# Designing a minibinder for a Sphingomonadaceae peptidase S74 domain-containing protein

Target sequence: MGWKAVRDHYRIEHLVQVTSAGICIGSPYIHNIIVISLDRGEIVRRWGTPHDGSLGRYLDEMDADPFKLADLVAQADVFERSMSVFTYEGGDIVEKQCEELGYPNVTHDGCMQYENTFSPDAGLVRVWAIDSAKAGIEWMTEAVENAQRDLRERVERLNQRKADLEKLQGEASA

Starting binder: GQLMFDPRPGQRMTASEEDGENVIRFRNKDEKKGRKIALEIIKDAKEIDPNFEVTQEYDPDKNEMIIRIKER

This is the structural model for those sequences.
């Protein structure tokens, strides 16, 4: 997969990373201004009206030769350096390789090195993973309690409507 | 609609489309810290497209920041 080949060919100054949506061009929080599919090497997202600046230039160049874009995506990227960095994915500590450490650099697979989840120190990453799991349990526990309350309220409303109908039908019979 | 953000890992953010707007939600018990994070997101959005209509709101009952982004 050729996220680096794409970045280098079009001289992209924006952040280029790989997510489940594809090769994403954007900023750290708005990462998906332009999205290119991994399977077909095609633009699948163009956020907003085309811009006159660098974003517009990338789109114009890609649209002018869609076969070149698809070829770049299909390439195997070449990296000059390979350094270890760690992150977590759920309950797993994962080792990845990168050319340069630190946010907002990406790993060889195109994953952005967020400061709060990536570190060359695996022990620190384990601490972060545990803290994340604890916070997730707290949040999901509250979400479950809220859903249970909503269910009880809906059941009460349903029962009231049944009682209303029963009363009206009984009065009509009388 | 398409989600605008890939929420930053470890921030426990969600992104959705609600009533034709892109909506980002995250919990923070400290409203001041939540608003600081929200301002960073808003600054980033407006640097990409200054025509975005962006609002922020804090729900003290849920300890939740809500950021709404509308394309023009």
């Amino acid at each position: 997969m050729g996220w680096k080949a794409v970045r280098d060919h079009y001289r992209i100054e924006h952040l280029v990373q790989v997510t489940s949506a594809g090769i994403c061009i954007g900023s750290p929080y708005i990462h998906n201004i332009i999205v290119i599919s991994l399977d077909r090497g095609e633009i699948v997202r163009r956020w907003g009206t085309p811009h006159d600046g660098s974003l517009g230039r990338y789109l114009d160049e890609m649209d002018a030769d869609p076969f070149k874009l698809a070829d770049l995506v299909a390439q195997a990227d070449v990296f000059e350096r390979s350094m270890s960095v760690f992150t977590y994915e759920g309950g797993d500590i994962v080792e990845k390789q990168c050319e340069e450490l630190g946010y907002p650099n990406v790993t060889h697979d195109g994953c952005m090195q967020y400061e709060n989840t990536f570190s060359p120190d695996a022990g620190l990453v384990r601490v972060w993973a545990i803290d994340s799991a604890k916070a997730g349990i707290e949040w999901m526990t509250e979400a479950v309690e809220n859903a249970q309350r909503d269910l009880r309220e809906r059941v009460e409303r349903l029962n009231q409507r049944k009682a209303d109908l029963e009363k009206l039908q009984g009065e009509a019979s009388a | 609609g398409q989600l605008m953000f890939d929420p930053r890992p470890g921030q426990r953010m969600t992104a959705s489309e609600e009533d034709g707007e892109n909506v980002i939600r995250f919990r923070n018990k400290d409203e001041k810290k939540g608003r600081k994070i929200a301002l960073e997101i808003i600054k980033d959005a407006k640097e990409i497209d200054p025509n975005f209509e962006v609002t922020q709101e804090y729900d003290p009952d849920k300890n939740e920041m809500i950021i709404r982004i509308k394309e023009r």

All structures here are modeled, so every effect on binding is a prediction rather than a measurement.

## Round 1

Does changing the binder's Asp44 to Gly hurt predicted binding?

Yes, it does. In the parent, meaning the best design so far, Asp44 sits in the first helix, hydrogen-bonds to target Ser27 and rests against target Tyr29. Glycine has no side chain to do either and tends to loosen helices, which may explain why the variant cannot be placed reliably on the target. Asp44 stays.

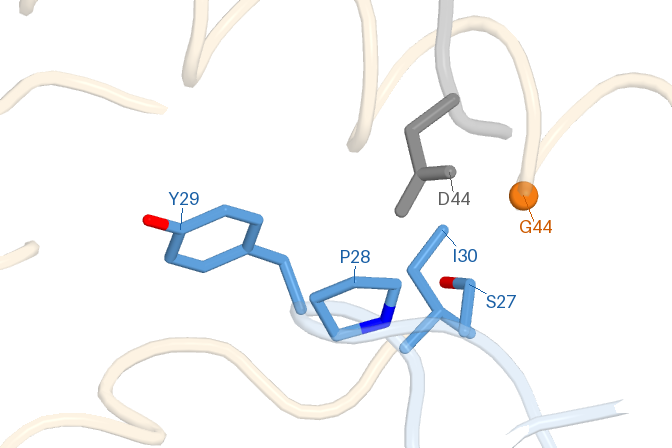
Asp44 to Gly beside target Ser27, Tyr29 and Ile30, with the old side chain gray, the new one orange and target residues blue. These views use one predicted model apiece and draw its polar contacts as dashes; the text counts only contacts that most of the models share.

## Round 2

With Gln2 to Arg, Asp6 to Thr, Gln11 to Glu and Asp49 to Met, is the variant a poorer binder than the parent?

No, it is predicted to be far better. Loop residue Asp6 only grazed target Tyr114, whereas Thr6 pairs backbone to backbone with target Tyr29 and leans on His31. Glu11 hydrogen-bonds to that same tyrosine, where Gln11 had no lasting contact. Arg2 brushes target Arg45 and Trp47, while Met49 gives up the aspartate's contact with target His51.

The binder also repositions, with its Arg12 replacing its Arg27 against target Trp139. A firmer hold on the Tyr29 loop plausibly helps, though no substitution is isolated. All four carry forward.

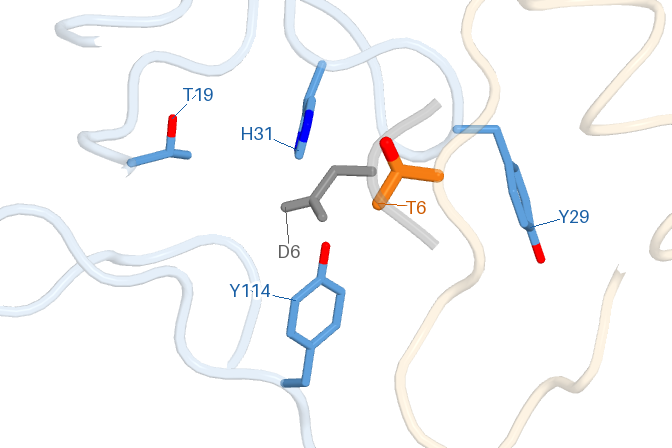
Asp6 to Thr, with target Tyr29, His31 and Tyr114.

## Round 3

Are Met4 to Ile, Glu11 to Asn, Ala45 to Gly and Glu47 to Asn likely to strengthen binding?

No, they probably weaken it. Ile4 gains backbone hydrogen bonds with target His31 and Asn32, where methionine made only glancing contacts. But Asn11 loses target Tyr29, and helix residue Asn47 loses target His14 and Leu55. Gly45, like alanine, only skims target Ile30. The losses may outweigh the gains, and the parent stays.

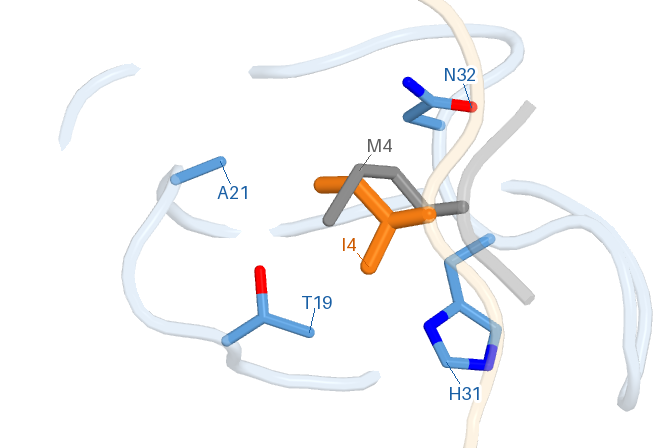
Met4 to Ile near target His31 and Asn32, with the old binder overlaid on the new pose.

## Round 4

Can I order Phe5 to Met, Arg12 to Tyr and Ile48 to Val without worrying about losing binding?

No, binding likely drops. Met5 meets target Tyr29 instead of Ile30. On the first strand, Tyr12 keeps target Trp139 and adds a hydrogen bond to the Ser132 backbone. The smaller Val48, in the helix, keeps target Ile30 and Ile33 and gains Gly26 and Ser27, but loses Trp47. That thinner hydrophobic coverage may contribute, and the variant is dropped.

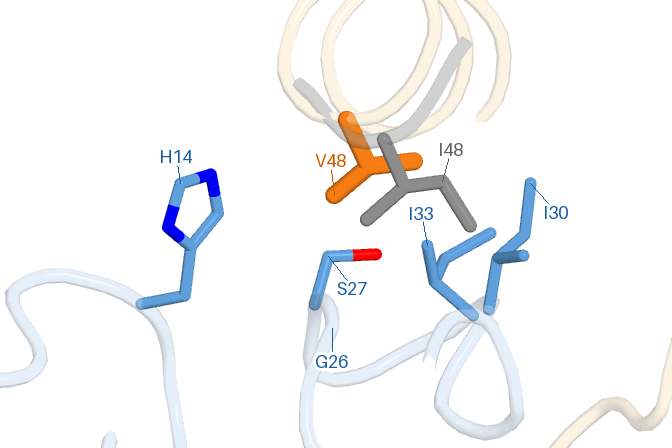
Ile48 to Val near target Ser27, Ile30 and Ile33, with the old binder overlaid on the new pose.

## Round 5

With Arg2 to Ala, Leu3 to Phe and Asp44 to Tyr, is the variant predicted to be the better binder?

No, it is predicted to be far worse, and the model finds no convincing complex. Arg2 had only light contacts, but Leu3 lay against target Trp47, and Asp44 hydrogen-bonded to target Ser27 and the Tyr29 backbone. A bulky tyrosine may not fit that polar site, though the other substitutions could share the blame. The parent stays.

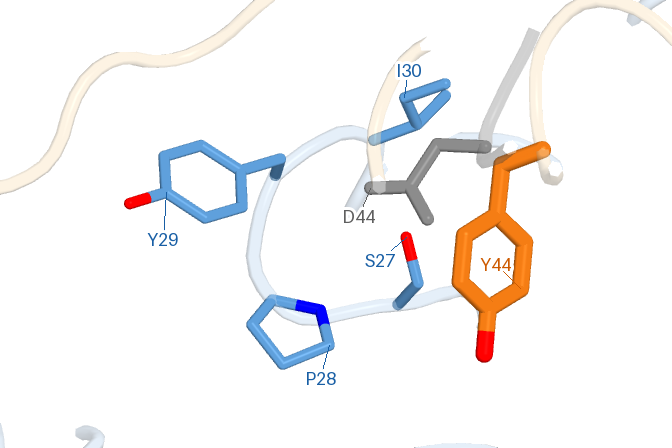
Asp44 to Tyr, with target Ser27, Pro28, Tyr29 and Ile30.

## Round 6

Do Glu11 to Ser, Ile41 to Val and Ile48 to Glu hurt binding?

Yes, the predicted loss is large. Ser11 no longer reaches target Tyr29, although Val41 still touches it from the helix. Glu48 hydrogen-bonds to target His14 but abandons Ile30 and Trp47, and a charge is probably unwelcome in this hydrophobic patch. As the binder moves, its Thr6 also loses the backbone pairing with target Tyr29. Nothing is kept.

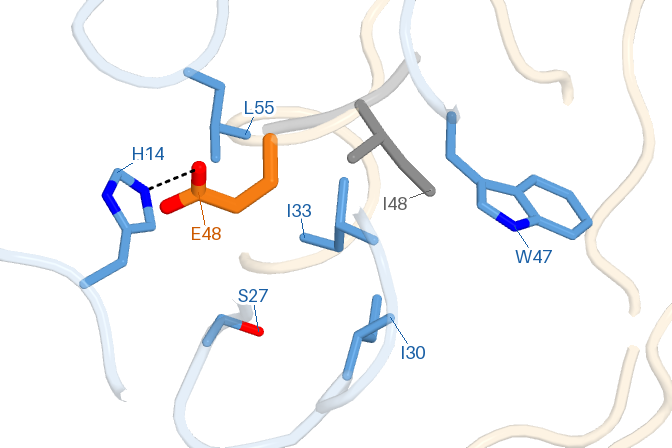
Ile48 to Glu, with target His14, Ile30, Ile33 and Trp47.

## Round 7

Is the Glu11 to Leu variant a poorer binder than the parent?

Yes, it is predicted to be poorer. Leucine cannot replace glutamate's hydrogen bond to target Tyr29, and it finds no other partner as the binder settles differently. This lone substitution suggests that position 11 needs a polar group with enough reach, which fits the asparagine and serine results. Glu11 stays.

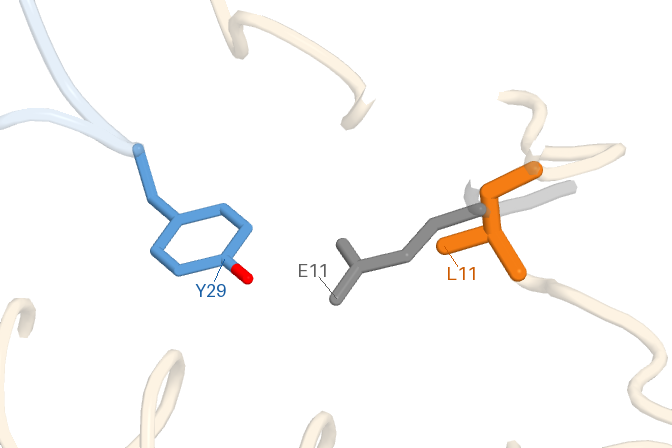
Glu11 to Leu, with target Tyr29.

## Round 8

Are Pro9 to Gln, Glu40 to Trp and Asp44 to Tyr likely to strengthen binding?

No, they probably weaken it greatly, and no dependable binding arrangement emerges. Loop residue Pro9 nestled against target Tyr114 and Thr117, with a backbone hydrogen bond to Asn116. Glu40 and Asp44 both met target Tyr29 from the helix. Two large rings there may crowd the target loop, while glutamine may loosen the binder's own loop. The parent stays.

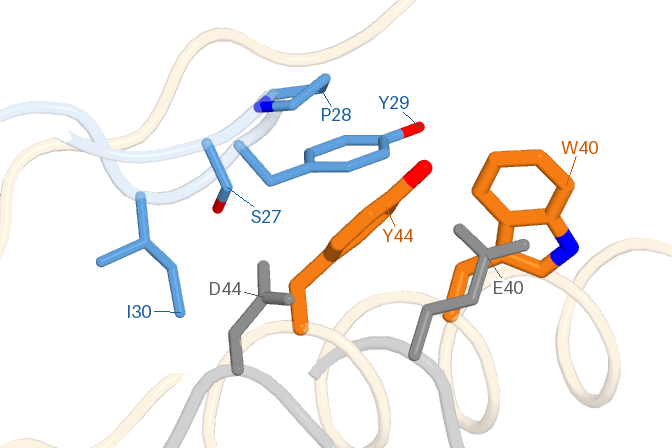
Asp44 to Tyr and Glu40 to Trp, with target Ser27, Tyr29 and Ile30.

## Round 9

Can I order Arg2 to Lys, Glu40 to Thr, Asp44 to Ser and Ile48 to Leu without worrying about losing binding?

No, binding is expected to fall. Lys2 keeps arginine's faint contacts, while Thr40 largely lets go of target Tyr29. Ser44 preserves the hydrogen bond to target Ser27 but not the one to the Tyr29 backbone. Leu48 touches more of the target, including His14 and Leu55, yet loses Trp47. A looser hold on Tyr29 and Trp47 may explain the drop, and the variant is set aside.

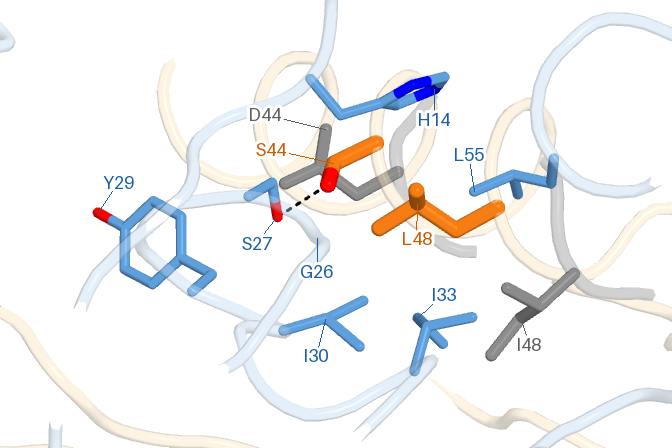
Ile48 to Leu and Asp44 to Ser, with target His14, Ser27, Tyr29, Ile33 and Leu55.

## Round 10

With Arg2 to Leu, Arg8 to Pro and Asp44 to Ala, is the variant predicted to be the better binder?

No, it is predicted to be much worse, with no trustworthy placement on the target. Arg2 was peripheral, but loop residue Arg8 lay against target Tyr29 and Tyr114, hydrogen-bonded to Tyr103 and formed a salt bridge with Glu115. Proline offers neither that reach nor that charge, and alanine cannot make Asp44's hydrogen bonds. Either loss could matter. The parent stays.

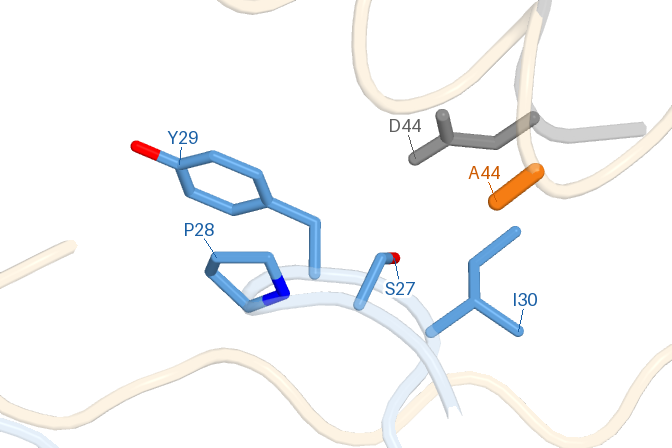
Asp44 to Ala, with target Ser27, Pro28, Tyr29 and Ile30.

## Round 11

Does Arg12 to Glu hurt binding?

Yes, according to the prediction. Both side chains touch target Trp139, but a positive charge suits an electron-rich aromatic ring better than a negative one, which may matter here. The binder also shifts, and its Pro9 loses target Tyr114 and Asn116. Arg12 stays.

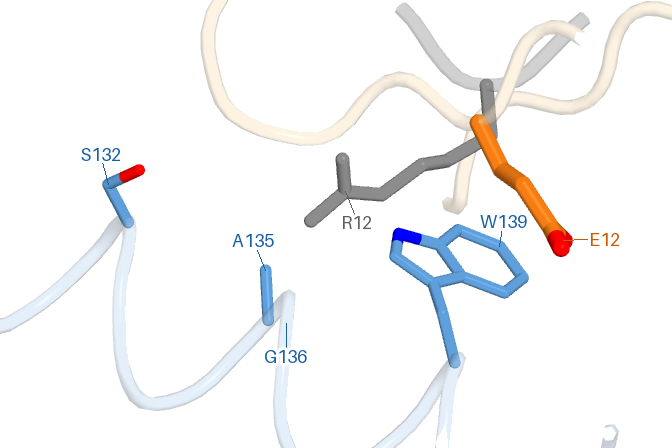
Arg12 to Glu, with target Ala135, Gly136 and Trp139.

## Round 12

With Met4 to Glu, Arg8 to Lys and Val54 to Ile, is the variant a poorer binder than the parent?

No, it is predicted to be better. Glu4 replaces methionine's glancing contacts with a salt bridge to target Arg45 and a hydrogen bond to Asn32. Lys8 loses the hydrogen bond to target Tyr103 but still lies among the tyrosines and pairs with Glu115. Position 54, on the third strand, stays off the interface. The new charge pair is a plausible cause, though not tested alone. All three carry forward.

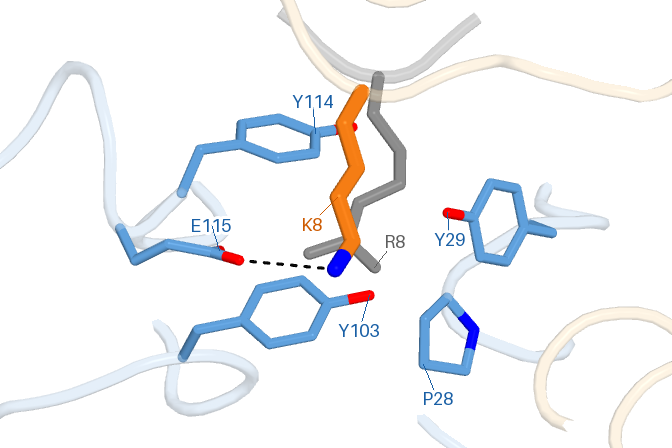
Arg8 to Lys, with target Tyr29, Tyr103, Tyr114 and Glu115.

## Round 13

Are Phe5 to Leu, Arg12 to Lys and Ile37 to Leu likely to strengthen binding?

No, they probably weaken it sharply. Phe5 sat against target Ile30, which Leu5 only grazes. Lys12 keeps target Trp139, and helix residue Leu37 touches target Tyr29 as lightly as isoleucine did. The binder's Glu4 also loses its salt bridge, so the phenylalanine ring may help position this loop. The parent stays.

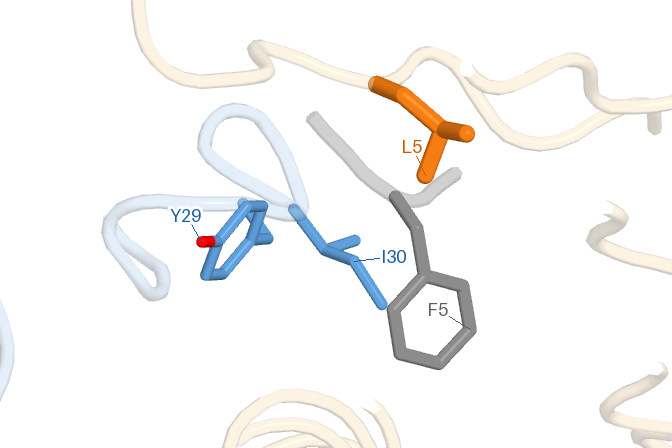
Phe5 to Leu, with target Tyr29 and Ile30.

## Round 14

Can I order Ile24 to Leu without worrying about losing binding?

Yes, predicted binding improves. Neither side chain at this second-strand position engages the target. However, the binder's Phe26 now meets target Tyr29 while its Met13 withdraws, suggesting an indirect effect through repacking within the binder. Leu24 carries forward.

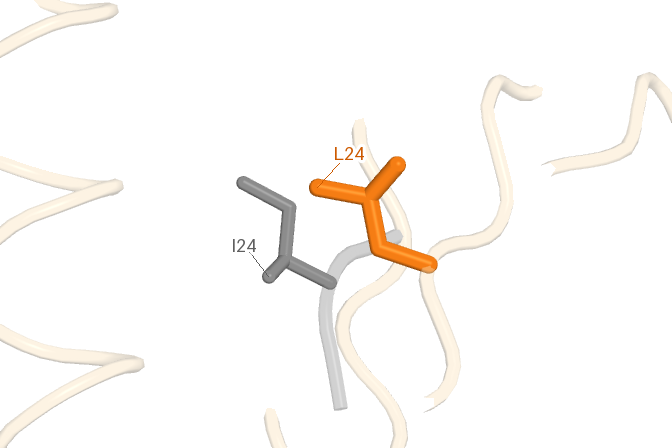
Ile24 to Leu, with no target residue close enough to draw.

## Round 15

Is the Arg12 to Phe variant predicted to be the better binder?

No, it is predicted to be far worse. Phenylalanine keeps target Trp139 and adds Ala135 and Gly136, while the binder's Phe26 loses target Tyr29. These contacts hardly explain so large a drop. Arginine's long side chain and flat, charged tip may suit this site particularly well, since the tyrosine, glutamate and lysine variants also fell short. Arg12 stays.

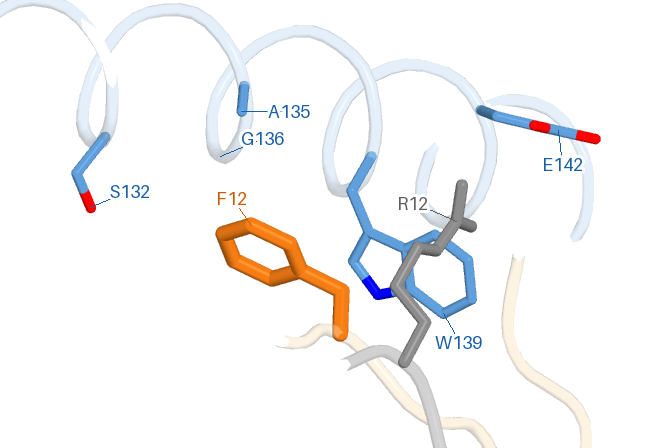
Arg12 to Phe, with target Ala135, Gly136, Trp139 and Glu142.

## Round 16

Does Glu17 to Ile hurt binding?

Yes, modeled binding weakens. Neither residue at this first-strand position holds the target, but the binder's Phe26 again loses target Tyr29. Any effect is presumably indirect, and Glu17 stays.

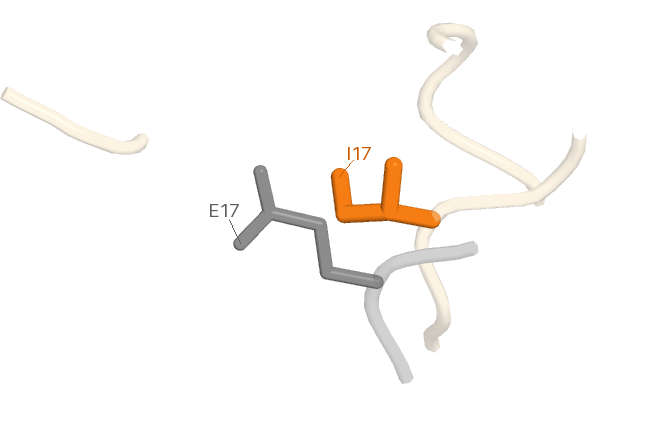
Glu17 to Ile, with no target residue close enough to draw.

## What does this target want from a binder?

The best design comes from round 14. It has a confidently modeled interface and is predicted to bind far better than the starting binder.

Final sequence: GRLEFTPKPGERMTASEEDGENVLRFRNKDEKKGRKIALEIIKDAKEIMPNFEITQEYDPDKNEMIIRIKER

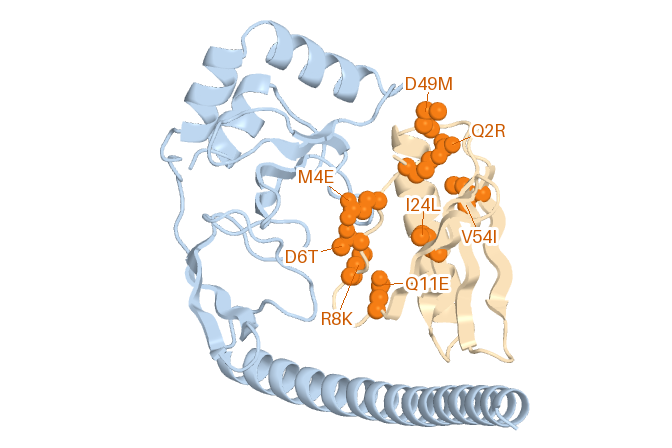
The final complex, with the target pale blue, the binder pale orange and side chains that differ from the start as orange spheres.

The predictions favor surrounding target Tyr29. The binder pairs with its backbone through Thr6, hydrogen-bonds to it through Glu11 and Asp44, and encloses it with Lys8, Phe26, Ile37, Glu40 and Ile41. Beside it, target Ile30, Ile33 and Trp47 favor hydrophobic partners, supplied by the binder's Leu3, Phe5, Ile48, Met49 and Phe52.

Around that center, the models favor an acid at binder position 4 for target Arg45, proline at 9 against target Tyr114 and Thr117, and arginine at 12 against target Trp139, although the first two were never varied alone.

They disfavor replacing Asp44, shortening Glu11 or making it nonpolar, shrinking Phe5, and putting a charge at position 48, with much of that evidence coming from combined substitutions. Extra contacts alone do not ensure better predicted binding, and positions off the interface, such as 17 and 24, can move it either way.